An antibody Fv against a DUF4440 domain-containing protein

The surface this antibody covers on its target, a DUF4440 domain-containing protein from Bacteroidota, consists of a loop rich in charged residues and the helical segments nearby. All structures here are computed, and effects on binding are estimated from a model rather than measured.

Target sequence: MRNCVLTLLLLSLSYFAIAQSKADQDEIYGILNRQNGDWNRGDVKSFMKGYWESDSLMFVGKNGVTYGYNQTYENYLKRYPDRASMGTLKFEFINLTFPAKNAAFLVGKWNLTRPEKGDIGGHYTLLWKKIKGKWLIICDHSS

Starting design: VH: QVQLVQSGAEVKKPGSSVKVSCKASGGTSDSYVFWWVRQAPGQGLEWIGRIDAKNGKTNYNQKFKGRATITADKSTSTAYMELSSLRSEDTAVYYCARHFVKRGTYRKYWGQGTLVTVSS VL: QIQLTQSPSSLSASVGDRVTITCSASSSVVAIYWYQQKPGKAPKAWIYYTNKLYSGVPSRFSGSGSGTDYTLTISSLQPEDFATYYCQQLNEAPFTFGGGTKVEIK

Backbone model:
């Protein structure tokens, strides 16, 4: 009788952990899909809403590390000054893991179809943190 | 003044090949992409493909894959389109086009067109 | 691939008329691009990203739409506007064109 109660308790805890992970996965993919749409409407300002609005945000690009939300936003505007440069974005999600209940690590691919300027693309890794109930990108390494 | 100048008209027999050239001059751009488009008599525009002369990457309309070959020489700002196994339905005016992007300016230029006539 | 259907295929209108041309895509696209072509001439880029006029295009031209349904409008037709107008999508290769709309003066 004691062994049956312990077993049921352990199964119920596993069920809650699985349910939490699924909800967090759906939220993170939802944010990235919204960012994809925002980019394809030319809306860099809305695209930035996926990022942690902090001076501590890190963006790791080809030319080094950018610190801060505002500088990252300005760098996007400078790099992608028009619709021809922005192109049409498509994400491919490769892997999403949760090192902790409030931390996530995502690996993916990105492609910009640019009929007039030529296509560019690469891979990215995103470190996420759940801050005040919201998943936010705190480090973006794109290449 | 930006110009795209194409090679002259050609008359070809069925089963042969044609190579049309397109030279860009008179400007600078952040884009090195050339498009090829054709228009059969009395018909609409049909996209053939493109090349990014910066890296040689091409994309083709599947209709022409295996018959169309697009190349470029970045040093002379010239693109080429070769179409093989010609048929009578390949009779058309062949256009090149290129987008010129310079900070704050968005322009697209077309060549004058090259008439290719395929007749037996 | 994405098919573009233009309507009408041709139209006749008088100088001063408002003219509307439609372009329907077989699946959703981000934007539509418009070209003007006069007989015996290469096409000219006319409207980009749905509603932005290329330099030198008269302000009587406008574009609108989203998703699958797009329009080109001429608010007051002028003699120099009779031409064939083509739409194009740049969402995915092949970057297809519509069949064209020939605008003729009555």
């Amino acid at each position: 009788m004691r062994n049956c109660v312990l077993t049921l308790l352990l199964l119920s805890l596993s069920y809650f952990a699985i349910a939490q992970s699924k909800a967090d996965q759906d939220e993170i993919y939802g944010i990235l899909n919204r960012q994809n749409g925002d980019w394809n409407r030319g809306d860099v300002k809305s695209f930035m809403k996926g990022y942690w609005e902090s001076d501590s945000l890190m963006f790791v690009g080809k030319n080094g590390v950018t610190y801060g939300y505002n500088q990252t936003y300005e760098n996007y505007l400078k790099r992608y000054p028009d619709r021809a440069s922005m192109g049409t974005l498509k994400f491919e999600f490769i892997n999403l893991t949760f090192p902790a209940k409030n931390a996530a690590f995502l690996v993916g691919k990105w492609n910009l179809t640019r009929p007039e300027k030529g296509d560019i693309g690469g891979h990215y890794t995103l470190l996420w943190k759940k801050i005040k109930g919201k998943w936010l990108i705190i480090c973006d390494h794109s290449s | 003044q930006v110009q795209l100048v194409q090679s002259g008209a050609e008359v070809k027999k069925p089963g042969s090949s044609v190579k049309v050239s397109c030279k860009a001059s008179g400007g600078t751009s952040d884009s090195y992409v050339f498009w090829w488009v054709r228009q059969a008599p009395g018909q609409g525009l049909e996209w053939i493909g493109r090349i990014d002369a910066k890296n040689g990457k091409t994309n083709y309309n599947q209709k022409f894959k295996g018959r169309a070959t697009i190349t470029a020489d970045k040093s002379t700002s010239t693109a080429y389109m070769e179409l093989s196994s010609l048929r009578s339905e390949d009779t058309a005016v062949y256009y090149c086009a290129r987008h010129f992007v310079k900070r704050g300016t968005y322009r697209k230029y077309w060549g004058q067109g090259t008439l290719v006539t395929v007749s037996s | 691939q994405i098919q573009l259907t233009q309507s009408p295929s041709s139209l006749s209108a008088s100088v001063g008329d408002r003219v509307t041309i439609t372009c329907s895509a077989s699946s959703s696209v981000v934007a539509i691009y418009w070209y003007q072509q006069k007989p015996g001439k290469a096409p000219k880029a006319w409207i980009y990203y749905t509603n932005k006029l290329y330099s030198g295009v008269p302000s009587r031209f406008s574009g609108s739409g989203s998703g699958t349904d797009y329009t080109l409008t001429i608010s007051s037709l002028q003699p120099e506007d009779f031409a064939t107008y083509y739409c194009q999508q740049l969402n995915e290769a092949p970057f297809t064109f519509g069949g064209g709309t020939k605008v003729e003066i009555k």

Numbering runs sequentially along each chain, not by an antibody scheme. Binder residues are labelled VH or VL, and unlabelled residues belong to the target. At the outset, the antibody meets the loop from Arg114 to Asp119, along with the helical residues Asn40, Arg83 and Ala84. Each candidate is built from, and compared with, the best so far, called the working design.

The first candidate has arginine in place of VH Tyr106, and its predicted binding is about equivalent. In CDR-H3, the tyrosine rests against Ala84, whereas arginine forms a salt bridge with Glu116. VH Val101 also loses its contact with Lys117, so gains and losses may cancel. The working design stays as it is.

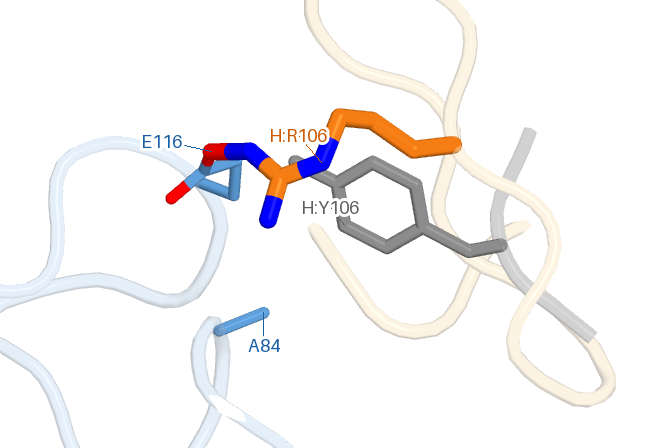
Arginine (orange) in place of VH Tyr106 (gray), with target residues Ala84 and Glu116 in blue. In every panel, a dashed line is a polar contact in that particular model; some don't hold up in repeat predictions, and the text doesn't count them.

With leucine in place of VH Trp35 and valine in place of VL Phe95, the Fv is predicted to be a far worse binder. Both original rings lie against Pro115, and the tryptophan also hydrogen-bonds to its backbone. The variant cannot be placed reliably on the target. Aromatic faces suit proline, so losing them is a plausible cause, though the two effects cannot be separated. Neither mutation is kept.

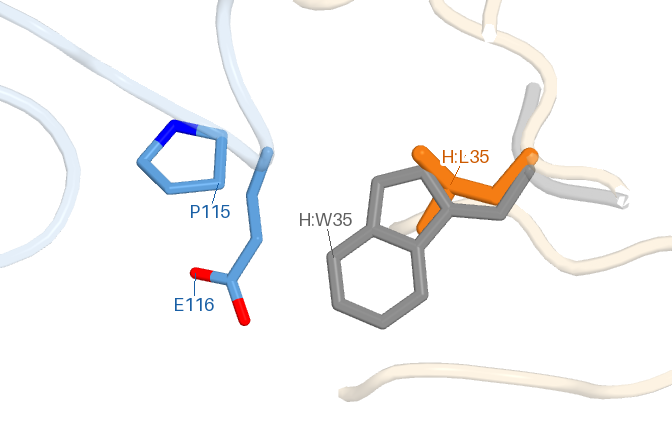
Leucine in place of VH Trp35, overlaid on the earlier pose, with Pro115 and Glu116.

The computed outcome for glutamate in place of VL Ala31 is a loss. This CDR-L1 alanine has no consistent target contact, and the variant's position is uncertain, so the contacts leave the result unexplained. Alanine stays.

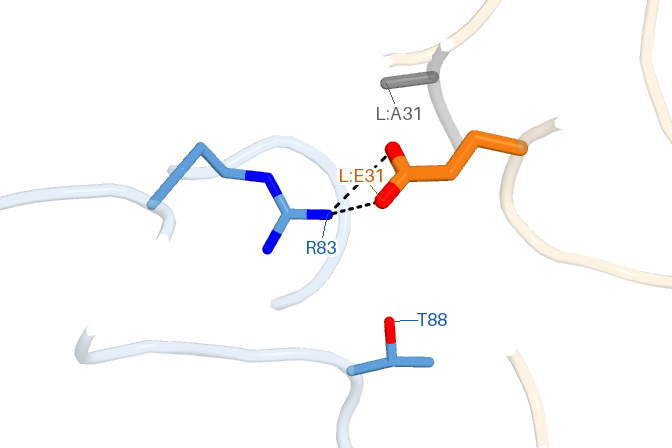
Glutamate in place of VL Ala31, with Arg83 and Thr88.

The bottom line on asparagine in place of VH Ser31 is improved predicted binding. Either residue hydrogen-bonds from CDR-H1 to the backbone of Glu116. The differences appear in CDR-H3, where VH Val101 now touches Ala84 and VH Tyr106 hydrogen-bonds to that residue's backbone, suggesting an indirect benefit. VH Asn31 joins the working design.

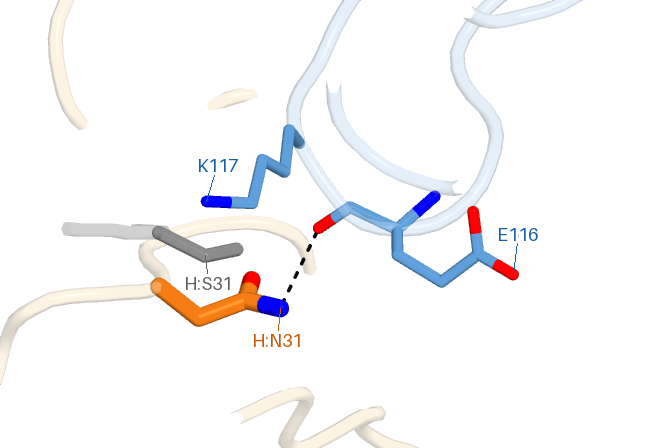
Asparagine in place of VH Ser31, with Glu116 and Lys117.

Serine in place of VH Val33, together with threonine in place of VH Val101, is flagged for a large predicted loss of affinity. The first valine sits against Glu116 and Lys117, the second against Ala84 and Glu116. No dependable complex emerges for the variant. Even charged residues have nonpolar carbon stems, which hydroxyl-bearing side chains may cover less well. Both valines remain.

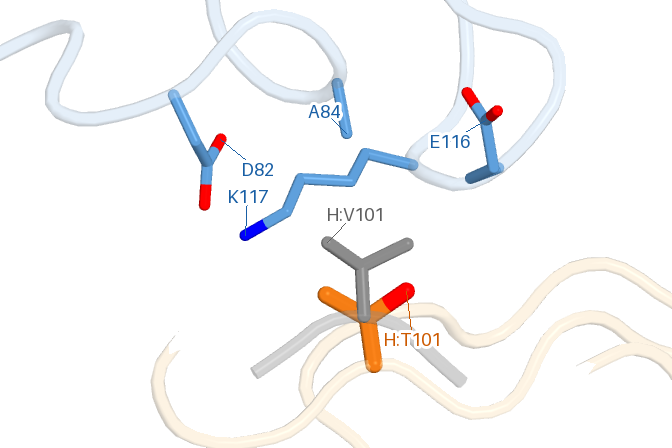
Threonine in place of VH Val101, overlaid on the earlier pose, with Asp82, Ala84, Glu116 and Lys117.

Arginine in place of VH Tyr106, now alongside VH Asn31, is computed to be roughly equivalent to the working design. It trades the tyrosine's packing and backbone hydrogen bond at Ala84 for a salt bridge to Glu116. The exchange again appears even and is not adopted.

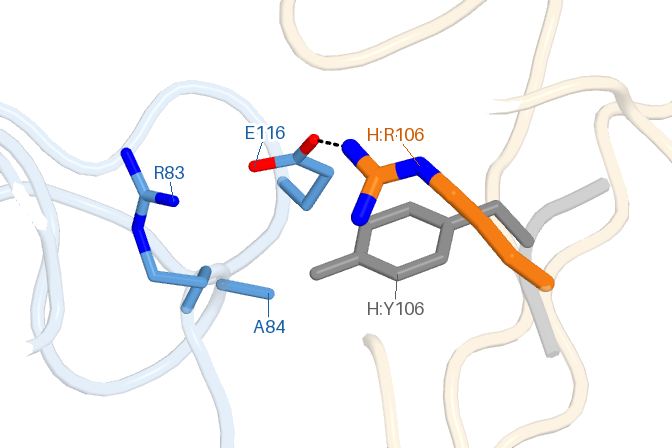
Arginine in place of VH Tyr106, with Arg83, Ala84 and Glu116.

The candidate with tryptophan in place of VL Val30 and leucine in place of VL Tyr49 is expected to bind much more poorly. In the working design, the valine touches Asn40 and the tyrosine lies against Arg83. Tryptophan may be too bulky, or leucine a poor substitute for the ring, but without a trustworthy structure both ideas are conjecture. The pair is dropped.

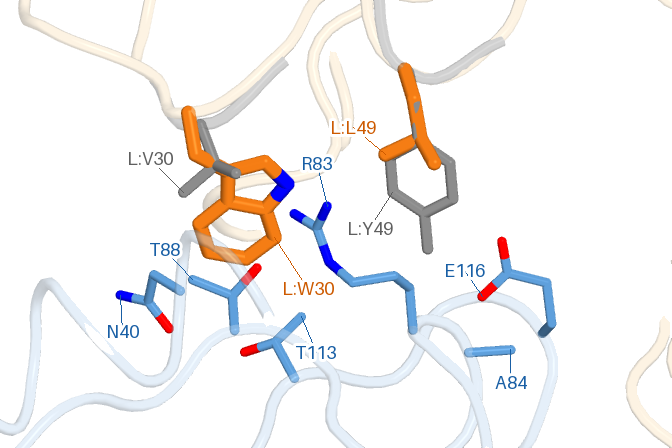
Tryptophan in place of VL Val30 and leucine in place of VL Tyr49, overlaid on the earlier pose, with target residues including Asn40, Arg83 and Ala84.

For alanine in place of VH Val33, the modelled outcome is a large loss. The variant's binding geometry is unresolved, but this single mutation isolates the valine's contribution. Its branched side chain probably fills space against Glu116 and Lys117 that neither alanine nor the earlier serine can reach. Valine is retained.

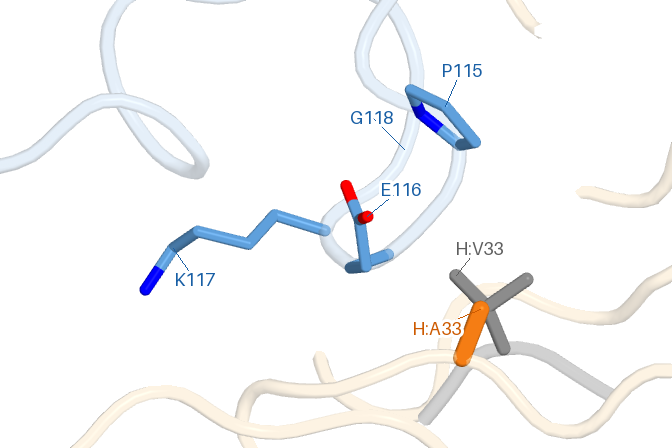
Alanine in place of VH Val33, with the target loop from Pro115 to Gly118.

The verdict on asparagine in place of VH Lys57, with aspartate in place of VL Tyr49, is better predicted binding. Neither residue at VH position 57 holds a steady contact, and the aspartate in CDR-L2 lies against Arg83 as the tyrosine does. VH Trp35 recovers the Pro115 contacts seen at the start and also touches Glu116. Meanwhile, VH Val101 leaves Glu116, VL Phe95 leaves Thr113, and VH Tyr106 loses its hydrogen bond to Ala84. A negative charge near Arg83 may help, but neither mutation can be credited alone. Both are carried forward.

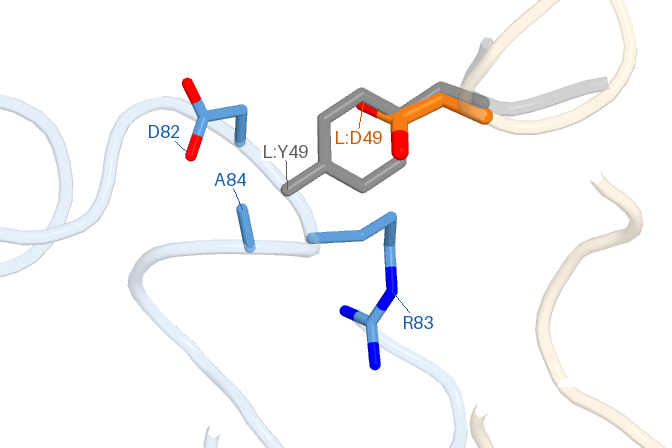
Aspartate in place of VL Tyr49, with the old binder overlaid on the new pose, beside Asp82, Arg83 and Ala84.

Arginine in place of VH Tyr106, combined with tyrosine in place of VL Phe95, is flagged for a large predicted gain in affinity. The VH position gives up packing against Ala84 and a hydrogen bond to Glu116 for salt bridges to both Asp82 and Glu116. VL Tyr95 keeps a ring against Pro115, and VL Asp49 gains a hydrogen bond to the Arg83 backbone. Reaching two acids may be what distinguishes this arginine from the earlier ones, although the new tyrosine could also be responsible. Both enter the working design.

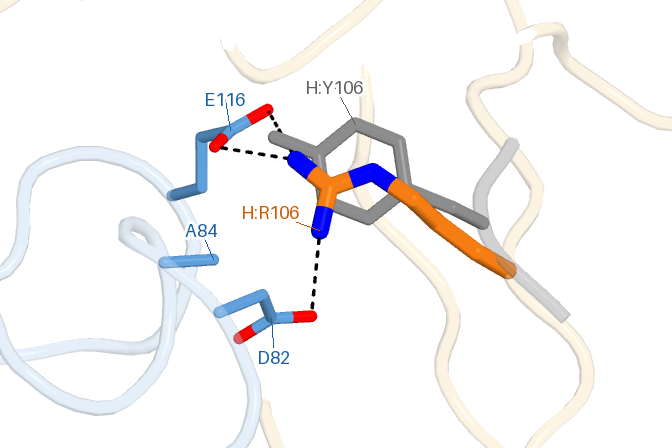
Arginine in place of VH Tyr106, with Asp82, Ala84 and Glu116.

Tyrosine in place of VH Arg50, plus lysine in place of VL Asp49, is computed to be far worse than the working design. The CDR-H2 arginine hydrogen-bonds to the Arg114 backbone, touches Pro115 and makes a salt bridge with Asp119 that tyrosine cannot reproduce. Lysine would put a positive charge beside Arg83, though it would also remove an acid close to Asp82. With no reliable placement of the variant, either mutation may be at fault, and both are discarded.

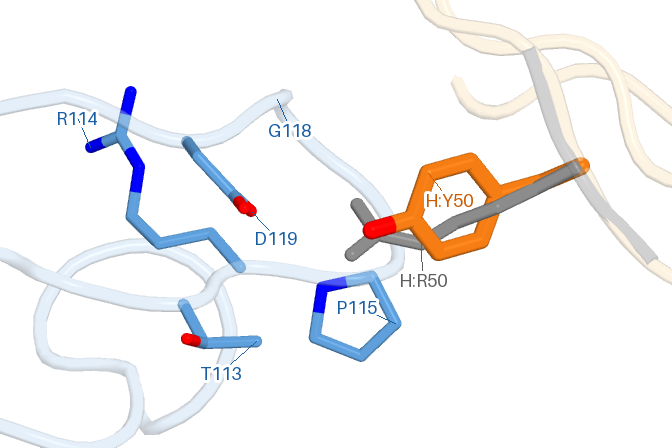
Tyrosine in place of VH Arg50, overlaid on the earlier pose, with target residues including Arg114, Pro115 and Asp119.

With valine in place of VL Tyr95, the antibody is predicted to be a much weaker binder. Valine still touches Pro115, and VL Asp49 adds a contact with the similarly charged Asp82. Touching the proline is apparently not enough, and a broad aromatic face probably fits it better. Tyrosine stays.

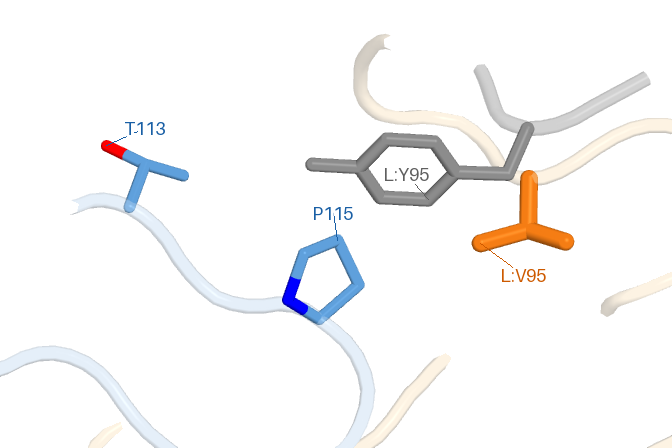
Valine in place of VL Tyr95, with Thr113 and Pro115.

The expected outcome for isoleucine in place of VH His99, with arginine in place of VL Asp49, is a heavy loss. The histidine lies against Glu116 and Lys117, the aspartate engages Arg83, and their replacements cannot be located with confidence. Disturbed loop packing or repulsion from Arg83 could each contribute. Neither mutation is taken up.

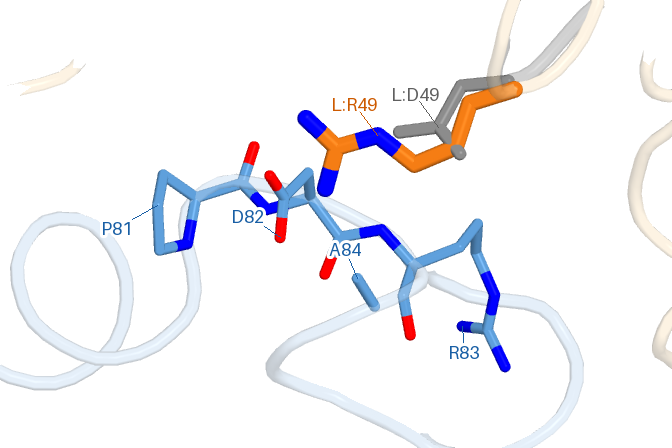
Arginine in place of VL Asp49, overlaid on the earlier pose, with Pro81 through Ala84.

The bottom line on histidine in place of VH Trp35, with tyrosine in place of VL Ala31, is poorer predicted binding. Histidine preserves the packing and backbone hydrogen bond at Pro115 but no longer reaches Glu116. The tyrosine rests on Arg83, which alanine only grazes, and VL Tyr33 gains a hydrogen bond to Glu116. However, VH Arg50 loses its hydrogen bond to Arg114, and salt bridges disappear between VH Arg106 and Asp82 and between VH Lys108 and Glu116. These losses seem to outweigh the gains, and the pair is set aside.

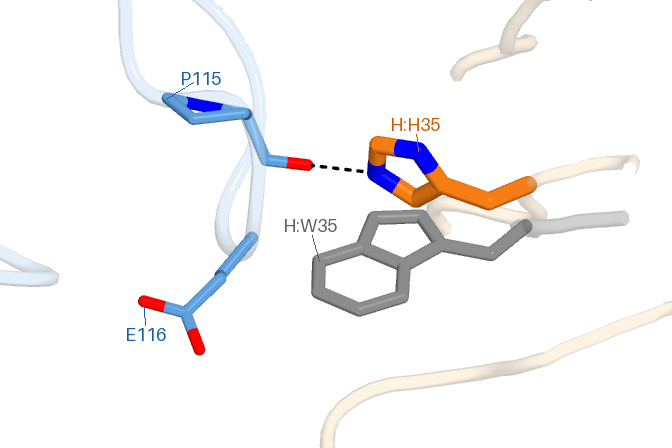
Histidine in place of VH Trp35, with Pro115 and Glu116.

The best design overall carries VH Asn31, VH Asn57, VH Arg106, VL Asp49 and VL Tyr95. It is predicted to bind far better than the start, with a confidently modelled interface.

Final design: VH: QVQLVQSGAEVKKPGSSVKVSCKASGGTSDNYVFWWVRQAPGQGLEWIGRIDAKNGNTNYNQKFKGRATITADKSTSTAYMELSSLRSEDTAVYYCARHFVKRGTRRKYWGQGTLVTVSS VL: QIQLTQSPSSLSASVGDRVTITCSASSSVVAIYWYQQKPGKAPKAWIYDTNKLYSGVPSRFSGSGSGTDYTLTISSLQPEDFATYYCQQLNEAPYTFGGGTKVEIK

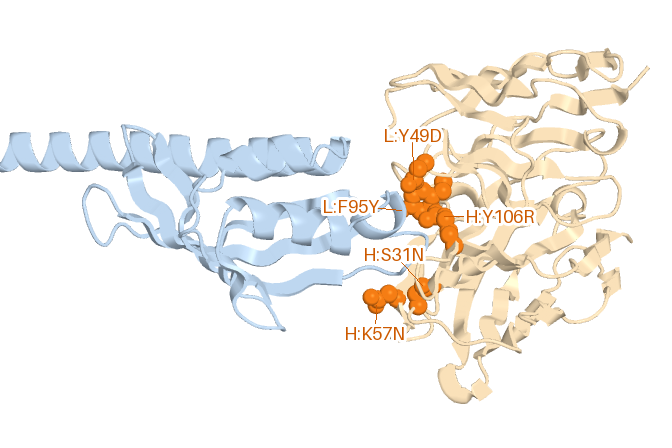
The final complex, with the target in pale blue, the binder in pale orange and side chains that differ from the start as orange spheres.

The predictions favor a binder that encloses Pro115 with aromatic rings, at VH Trp35 and VL Tyr95, and covers Glu116 and Lys117 with VH Val33 and VH His99. Around this core they favor positive side chains facing the target's acids: VH Arg50 at Asp119, VH Lys108 at Glu116, and VH Arg106 where it can reach both Asp82 and Glu116. Asparagine is preferred to serine at VH position 31, and aspartate is accommodated at VL position 49 beside Arg83. The clearest things to avoid are shrinking VH Val33, removing the ring at VL position 95 and placing glutamate at VL position 31. Smaller residues at VH position 35 and positive ones at VL position 49 also look unfavorable, though that evidence comes only from paired mutations.